User: The target is KANL3/Tex30 alpha/beta hydrolase-like domain-containing protein.

Target sequence: MLAAGEAGLVDGLLLLSYPLHPPGRPSELRTAHLPKLTAPTVFAHGSRDPFGSLEEIEAARTLIAAPTSLVAVRGAGHDLFRVPRRAGADVAAEIVAAFLGLVG

Starting antibody Fv: VH: QVQLVQSGAEVRKPGASVTVSCKTSGYNFLKHNIVWVRQAPGQGLEWMGVIDISINQKYFAQKFKGRVTLTRDTSTSTVFMELSSLRSDDTAIYYCARELGYDDNGRYVEAFDFWGQGTLVTVSS VL: DIVMTQSPLSLPVTPGEAASISCRSSQSLVDDDGNAYLDWYLQKPGQSPQLLIYLASKRFTGVPHRFSGSGSGTEFTLKISRVEAEDVGVYYCMQSFDDPTFGQGTKVEIK

The predicted pose of the binder on its target:
């Protein structure tokens, strides 16, 4: 989990490949802390990530009271920057753009 | 019983648009992406694009980018494919198909496990 | 795009014989975790394609055990241990490592 802010100065939170559950055990959700998050939060998540589906991440981000968004990286597994036809820098730029857009 | 039922055959003139629907049943619509594949007469199979139903994101083969629109209606579990600026070489059977989805190891499998019956679209002047 | 090349394109068989279809990709279909994104489909005459094998070697639910897939990297094979009359049709390999692309198809027919 990557945090990008401090208490009293609301920046944002960037969650790269959030490990929502163990592979093959989707009912074992790691969501207990999500309702406690108060900063704008961006999820960046691969479509092949065994630690959570894009649908599961979409549902999980609704637990956060602050504004959220999801950057879906088609073809990426748990390593977001290893995709068949995209340079890792292009993936990173998309994530940074979404983060800056959300936090303002 | 997983089913994908497509709308009926269509005839169009060059330059027009066509929309083919794909109504799904027998599974959780949000858990599986829907792809579109076409087959020209006597030819092989050609992938056109995919819609991630859960997040409403779309990805297209480069050849079709700008001409294909994919939409979903979650209340009816239906996907729609619109192909615009039709040409005679767009004459084909258009299939919707479902991606297999997550396996027991939590890996998302992009094989197409269930297919619609196909919709013939004929483009002629 | 990843080019998929099947051979043979036509495969006449006698019922009860084994059949083998090969598929070659223009680049590796294996990710860093060792998954091979290669699937096999059968399109019987007048029907939609149906999935036989996914992830190179995994048999889809309900597919007879006479169908088996093997291979990795850029070379893949579908084998039918004893061809039955119902196995006639066109077999396609497909890669989903990148935007999906299909092989040209292999027409299997009874001679």
């Amino acid at each position: 989990m990557l945090a990008a802010g401090e208490a009293g100065l609301v920046d944002g939170l960037l969650l790269l490949s959030y490990p929502l559950h163990p592979p093959g055990r989707p009912s074992e959700l790691r969501t207990a802390h999500l309702p406690k998050l108060t900063a704008p939060t961006v999820f960046a998540h691969g479509s092949r990530d065994p630690f959570g589906s894009l649908e599961e991440i979409e549902a999980a981000r609704t637990l956060i009271a602050a504004p959220t968004s999801l950057v879906a990286v088609r073809g990426a597994g748990h390593d977001l920057f290893r995709v068949p036809r995209r340079a890792g820098a292009d993936v990173a730029a998309e994530i940074v753009a979404a983060f800056l857009g959300l936090v303002g | 019983q997983v089913q994908l039922v497509q709308s009926g055959a269509e005839v169009r003139k060059p330059g027009a648009s066509v929309t083919v629907s794909c109504k799904t049943s027998g599974y959780n619509f949000l858990k599986h992406n829907i792809v579109w594949v076409r087959q020209a007469p006597g030819q092989g199979l050609e992938w056109m694009g995919v819609i991630d139903i859960s997040i409403n994101q779309k990805y297209f083969a480069q050849k079709f980018k700008g001409r294909v629109t994919l939409t979903r209606d979650t209340s009816t579990s239906t996907v729609f494919m619109e192909l615009s600026s039709l040409r005679s070489d767009d004459t084909a059977i258009y299939y919707c198909a479902r991606e297999l989805g997550y396996d027991d190891n939590g890996r998302y499998v992009e094989a197409f496990d269930f297919w619609g019956q196909g919709t013939l679209v004929t483009v002629s002047s | 795009d990843i080019v998929m090349t099947q051979s043979p394109l036509s495969l006449p068989v006698t019922p009860g014989e084994a059949a083998s279809i090969s598929c070659r990709s223009s680049q590796s279909l294996v990710d860093d975790d060792g998954n091979a994104y290669l699937d096999w489909y059968l399109q019987k005459p007048g029907q939609s394609p149906q999935l036989l094998i996914y992830l190179a070697s995994k048999r889809f639910t309900g597919v007879p055990h006479r169908f088996s897939g093997s291979g990795s990297g850029t070379e893949f094979t579908l084998k039918i241990s004893r061809v039955e009359a119902e196995d006639v049709g066109v077999y396609y390999c497909m890669q989903s490592f990148d935007d999906p692309t299909f092989g040209q198809g292999t027409k299997v027919e009874i001679k």

Model: Every structure here is modeled, and every effect on binding is a prediction rather than a measurement.

User: Numbering each chain sequentially, what does light P100D in CDR-L3 do?

Model: The starting design has no reliable pose, so Pro100's contacts are unknown. The change is predicted to be tolerated, with no gain. Asp100 forms a salt bridge with target Arg74, but the starting design remains the running best.

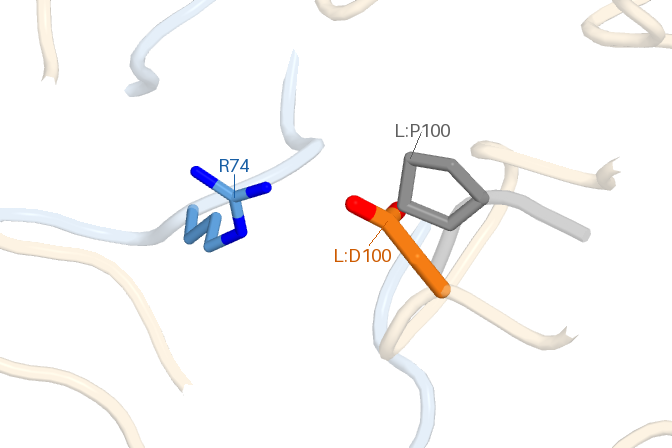
Light P100D near target Arg74, with the old side chain gray, the new one orange and target residues blue. Only one of the repeated predictions is pictured each time, with dashes for its possible hydrogen bonds; only those that persist from model to model count as bonds in the text.

User: What about heavy L30S + light D32E, in CDR-H1 and CDR-L1?

Model: Neither original residue has known contacts. The pair is expected to leave affinity about the same. The pose stays uncertain, and neither change is kept.

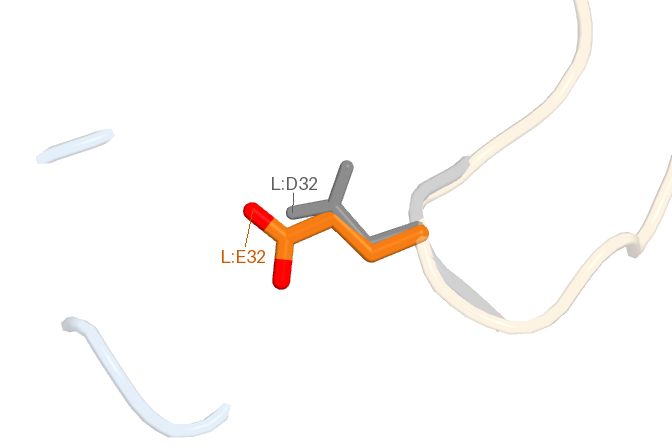
Light D32E, with the old binder laid onto the new pose and no target residue close enough to draw.

User: And light D32E alone?

Model: Asp32 still has no identifiable partner, and lengthening it is predicted to be tolerated. Glutamate keeps the charge but does not settle the pose, so the starting design stands.

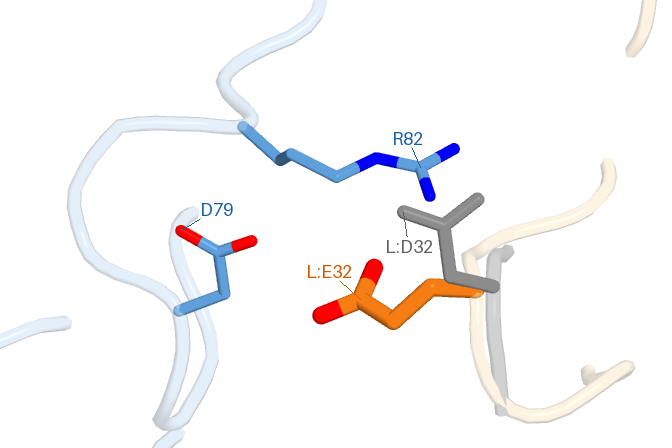
Light D32E with target Asp79 and Arg82.

User: How does heavy N105Q in CDR-H3 fare?

Model: Asn105's contacts are likewise unknown. This change is expected to enhance affinity, and it becomes the running best. The complex now has a credible pose, yet Gln105 makes no consistent contact with the target. Its contacts don't explain the gain, though an effect on loop shape is possible.

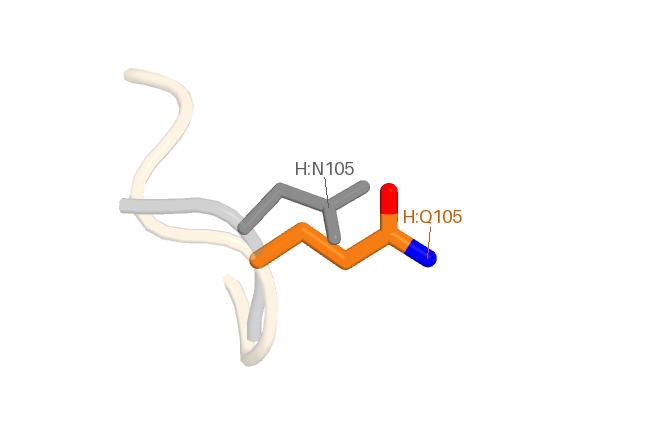
Heavy N105Q, with the old binder laid onto the new pose and no target residue within drawing range.

User: What happens with heavy E110Q in the same loop?

Model: Glu110 forms salt bridges with target Arg48, Arg74 and Arg85. Replacing it is predicted to diminish binding, and the pose becomes uncertain. Glutamine is similar in size but neutral, which suggests that this arginine cluster needs the negative charge. Glu110 stays.

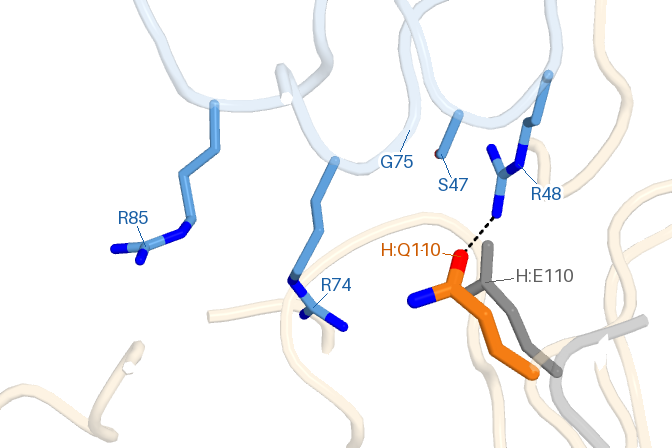
Heavy E110Q with target Ser47, Arg48, Arg74, Gly75 and Arg85.

User: What about light V30L + F97L?

Model: Val30 in CDR-L1 has no lasting target contact. Phe97 in CDR-L3 rests against target Pro84, and its backbone hydrogen-bonds to Arg48. The variant is predicted to be damaging and is dropped. No dependable pose remains. Leucine may cover the proline less well than an aromatic ring, but either change could be responsible.

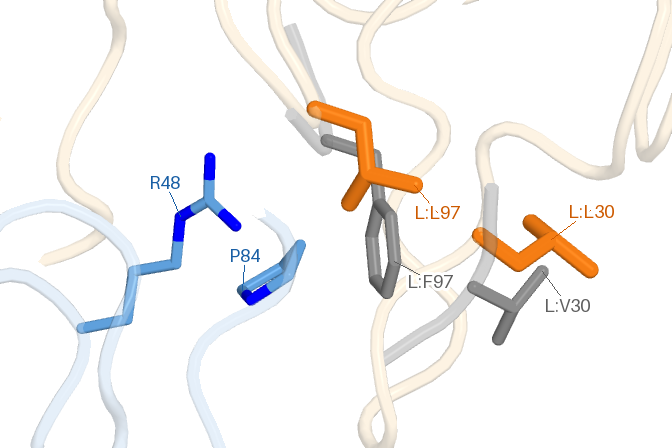
Light V30L + F97L with target Arg48 and Pro84.

User: And light D98E + D99G in CDR-L3?

Model: Asp98 lies against target Pro84 and Arg85 and hydrogen-bonds with the latter, while Asp99 only grazes Arg85. Together the changes are expected to reduce affinity, so both aspartates stay. The variant cannot be placed reliably. Glycine removes a charge and may loosen the loop, and glutamate may fit less snugly, but their effects can't be separated.

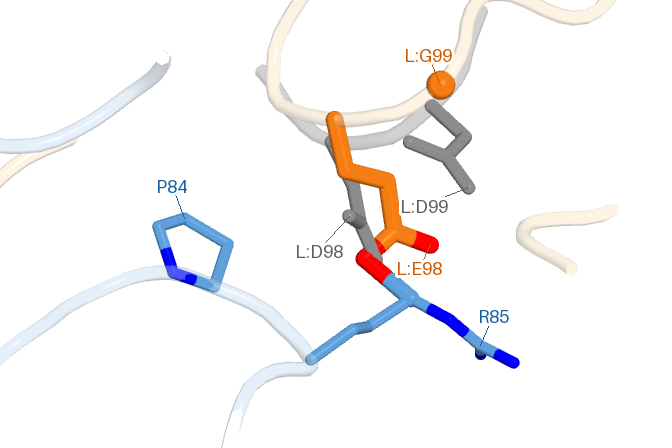
Light D98E + D99G with target Pro84 and Arg85.

User: What does heavy S54A + Y108N do?

Model: Ser54 in CDR-H2 has no stable contact, and Tyr108 in CDR-H3 just brushes target Ser47. The pair is predicted to boost binding greatly and becomes the running best.

Ala54 packs against target Glu55, while Asn108 hydrogen-bonds to the Ser47 backbone and lies against Arg48. Heavy Tyr102 trades a hydrogen bond to the backbone of target Leu54 for one to that of Asp49, where it also packs. The salt bridge to target Arg85 passes from heavy Glu110 to light Asp98, and heavy Val50 leaves Arg74. Smaller side chains may let the loops seat more closely, though neither change can take the credit alone.

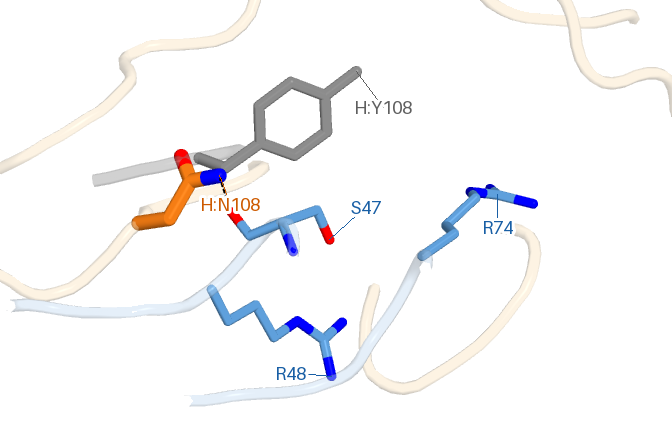
Heavy Y108N with target Ser47, Arg48 and Arg74.

User: How about heavy Y59H + light D32T?

Model: Tyr59 in CDR-H2 packs against target Arg74, and Asp32 now forms a salt bridge with Arg82. This variant is predicted to be severely damaging and is set aside. Its pose is unreliable. A smaller ring and a lost charge could each weaken the hold on an arginine.

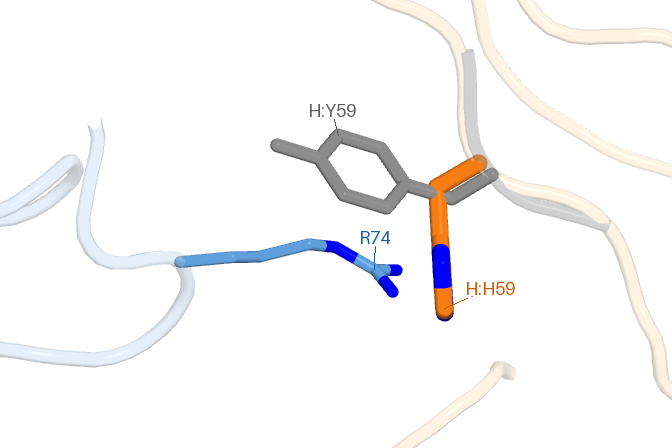
Heavy Y59H near target Arg74, with the variant laid onto the earlier design's pose.

User: What about heavy D52Y in CDR-H2?

Model: Asp52 makes only glancing contact with target Leu54. Tyrosine here is predicted to be advantageous, giving a new running best. It packs against target Ser47, Leu54 and Arg74. The broad ring probably fills space that aspartate leaves open, and it suits both a nonpolar leucine and the flat face of an arginine.

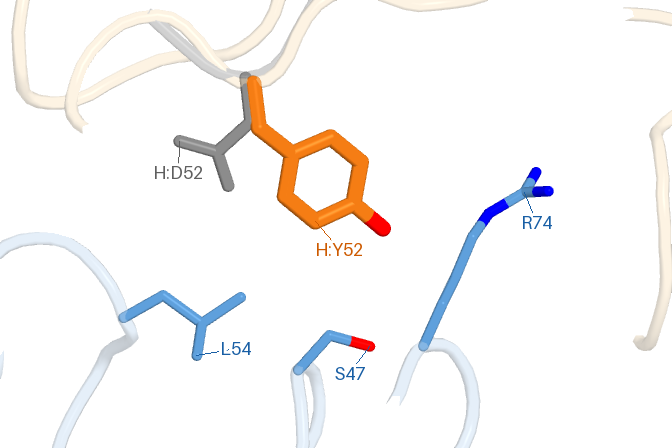
Heavy D52Y with target Ser47, Leu54 and Arg74.

User: And heavy Y52L + light D99E?

Model: Tyr52 has those three partners, and Asp99 now forms salt bridges with target Arg74 and Arg85. The combination is expected to reduce affinity sharply, so it is not kept. Leu52 scarcely reaches target Leu54, and Glu99 pairs only with Arg85. Both positions lose Arg74, which plausibly contributes to the drop.

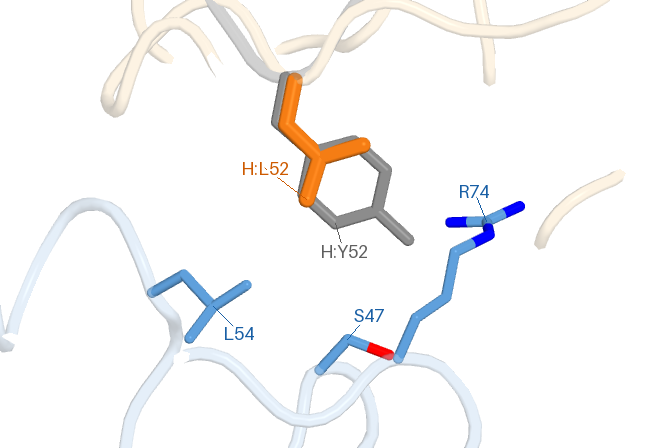
Heavy Y52L with target Ser47, Leu54 and Arg74.

User: What does heavy E110Y do?

Model: In the running best, Glu110 forms a salt bridge with target Arg48. A tyrosine is predicted to diminish binding greatly, and Glu110 stays. The ring packs on Arg48 but cannot balance its charge. Heavy Lys31 loses its salt bridge to target Glu55, and heavy Tyr102 gives up its hydrogen bonds to the Ser47 and Asp49 backbone for contacts with His21 and Pro26. Heavy Tyr52 gains a hydrogen bond to Arg74, which apparently does not compensate.

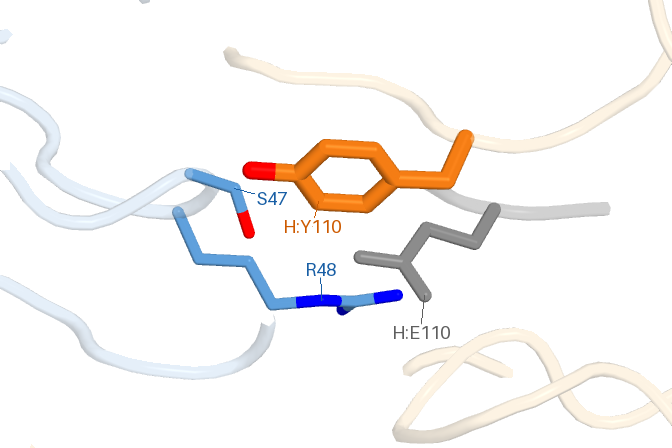
Heavy E110Y with target Ser47 and Arg48.

User: And heavy E110I?

Model: This replaces the same partner of target Arg48, and it is predicted to be highly damaging. Ile110 hardly meets the arginine. Heavy Tyr102 again loses its backbone partners, hydrogen-bonding instead to target His21, Glu56 and the Ser53 backbone. Amide, aromatic and aliphatic replacements all fall short, pointing to charge as the reason to keep Glu110.

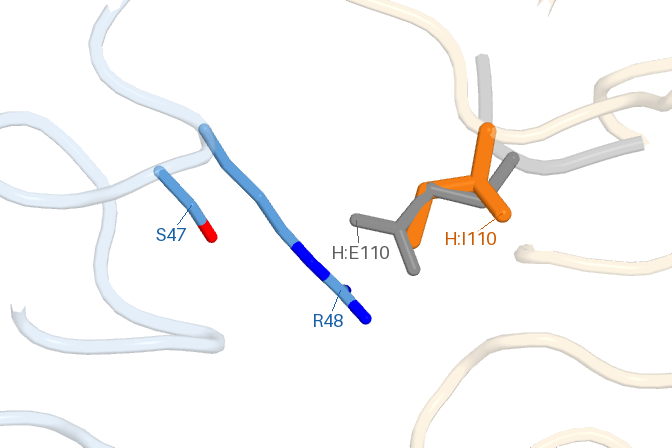
Heavy E110I with target Ser47 and Arg48.

User: What about heavy L30P + Y52K?

Model: Leu30 lightly touches target Glu55, and Tyr52 sits against Ser47, Leu54 and Arg74. A large reduction in affinity is expected, and the running best holds. The pose is no longer trustworthy. Lysine removes the ring and may repel Arg74, while proline could distort CDR-H1, so the cause is unresolved.

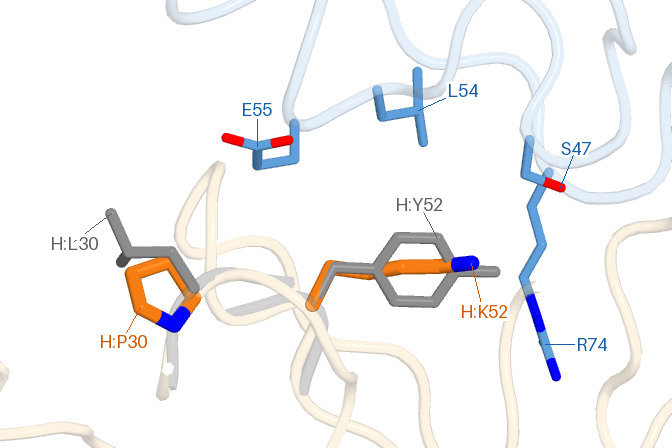
Heavy L30P + Y52K with target Ser47, Leu54, Glu55 and Arg74, the variant laid onto the earlier design's pose.

User: How does heavy I55R + light D32N fare?

Model: Ile55 in CDR-H2 packs against helical target residues Leu54 and Glu58, and Asp32 pairs with Arg82. The variant is predicted to diminish binding steeply and is dropped. It has no convincing pose. Arginine may be a poor substitute for compact nonpolar packing, even near a glutamate, but the lost charge at light 32 could matter too.

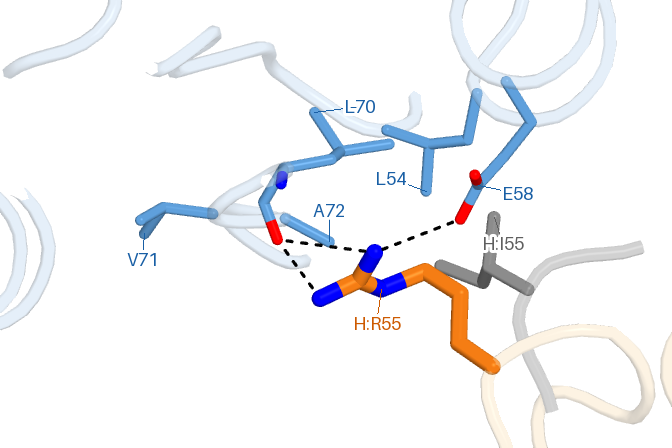
Heavy I55R with target Leu54, Glu58, Leu70, Val71 and Ala72.

User: And light D32N + F97I?

Model: Asp32 has its salt bridge to target Arg82, while Phe97 covers Pro84 and hydrogen-bonds to Arg48 through its backbone. These changes are expected to reduce affinity and are not kept.

Asn32 hydrogen-bonds to target Asp79 and touches Arg82 without a salt bridge. Ile97 retains Pro84 but loses the bond to Arg48. Heavy Tyr102 moves from target Ser47 and Asp49 to His21, while heavy Trp47 and Tyr52 gain contacts with Arg74. The new contacts seem not to repay the lost ones, though neither change is isolated.

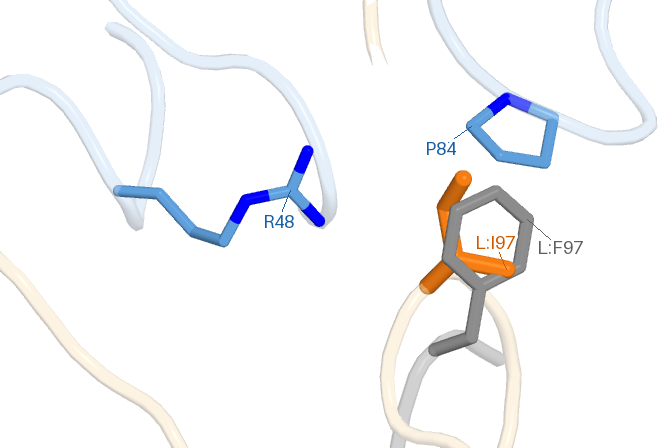
Light F97I with target Arg48 and Pro84.

User: Which design is best overall, and what does this target want?

Model: The best carries heavy D52Y + S54A + N105Q + Y108N. It has a confidently modeled interface and is expected to enhance affinity greatly over the start.

Its sequence: VH: QVQLVQSGAEVRKPGASVTVSCKTSGYNFLKHNIVWVRQAPGQGLEWMGVIYIAINQKYFAQKFKGRVTLTRDTSTSTVFMELSSLRSDDTAIYYCARELGYDDQGRNVEAFDFWGQGTLVTVSS VL: DIVMTQSPLSLPVTPGEAASISCRSSQSLVDDDGNAYLDWYLQKPGQSPQLLIYLASKRFTGVPHRFSGSGSGTEFTLKISRVEAEDVGVYYCMQSFDDPTFGQGTKVEIK

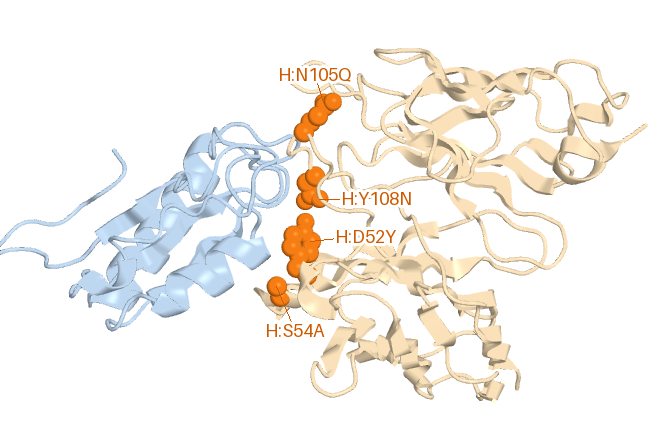
The final complex, with the target pale blue, the binder pale orange and side chains that differ from the start as orange spheres.

The predictions favor acidic side chains facing the target's loop arginines: heavy Glu110 at Arg48, light Asp32 at Arg82, light Asp98 at Arg85, and light Asp99 at Arg74 and Arg85. They also favor aromatic packing, with heavy Tyr52 across Ser47, Leu54 and Arg74, heavy Tyr59 on Arg74, and light Phe97 on Pro84.

Along the target's loop from Ser47 to Asp49, heavy Tyr102 and Asn108 hydrogen-bond to the backbone. Arg48 is further held by light Tyr37 and the backbone of light Ser96 and Phe97. On the target helix, compact nonpolar heavy Ala54 and Ile55 supply packing, while heavy Lys31 pairs with Glu55. Heavy Gln105 is favored despite having no steady contact.

The clearest thing to avoid is removing the charge at heavy 110. The predictions also discourage replacing the interface aromatics or light-chain aspartates, or putting positive charge at heavy 52 or 55, though that evidence comes mostly from paired changes.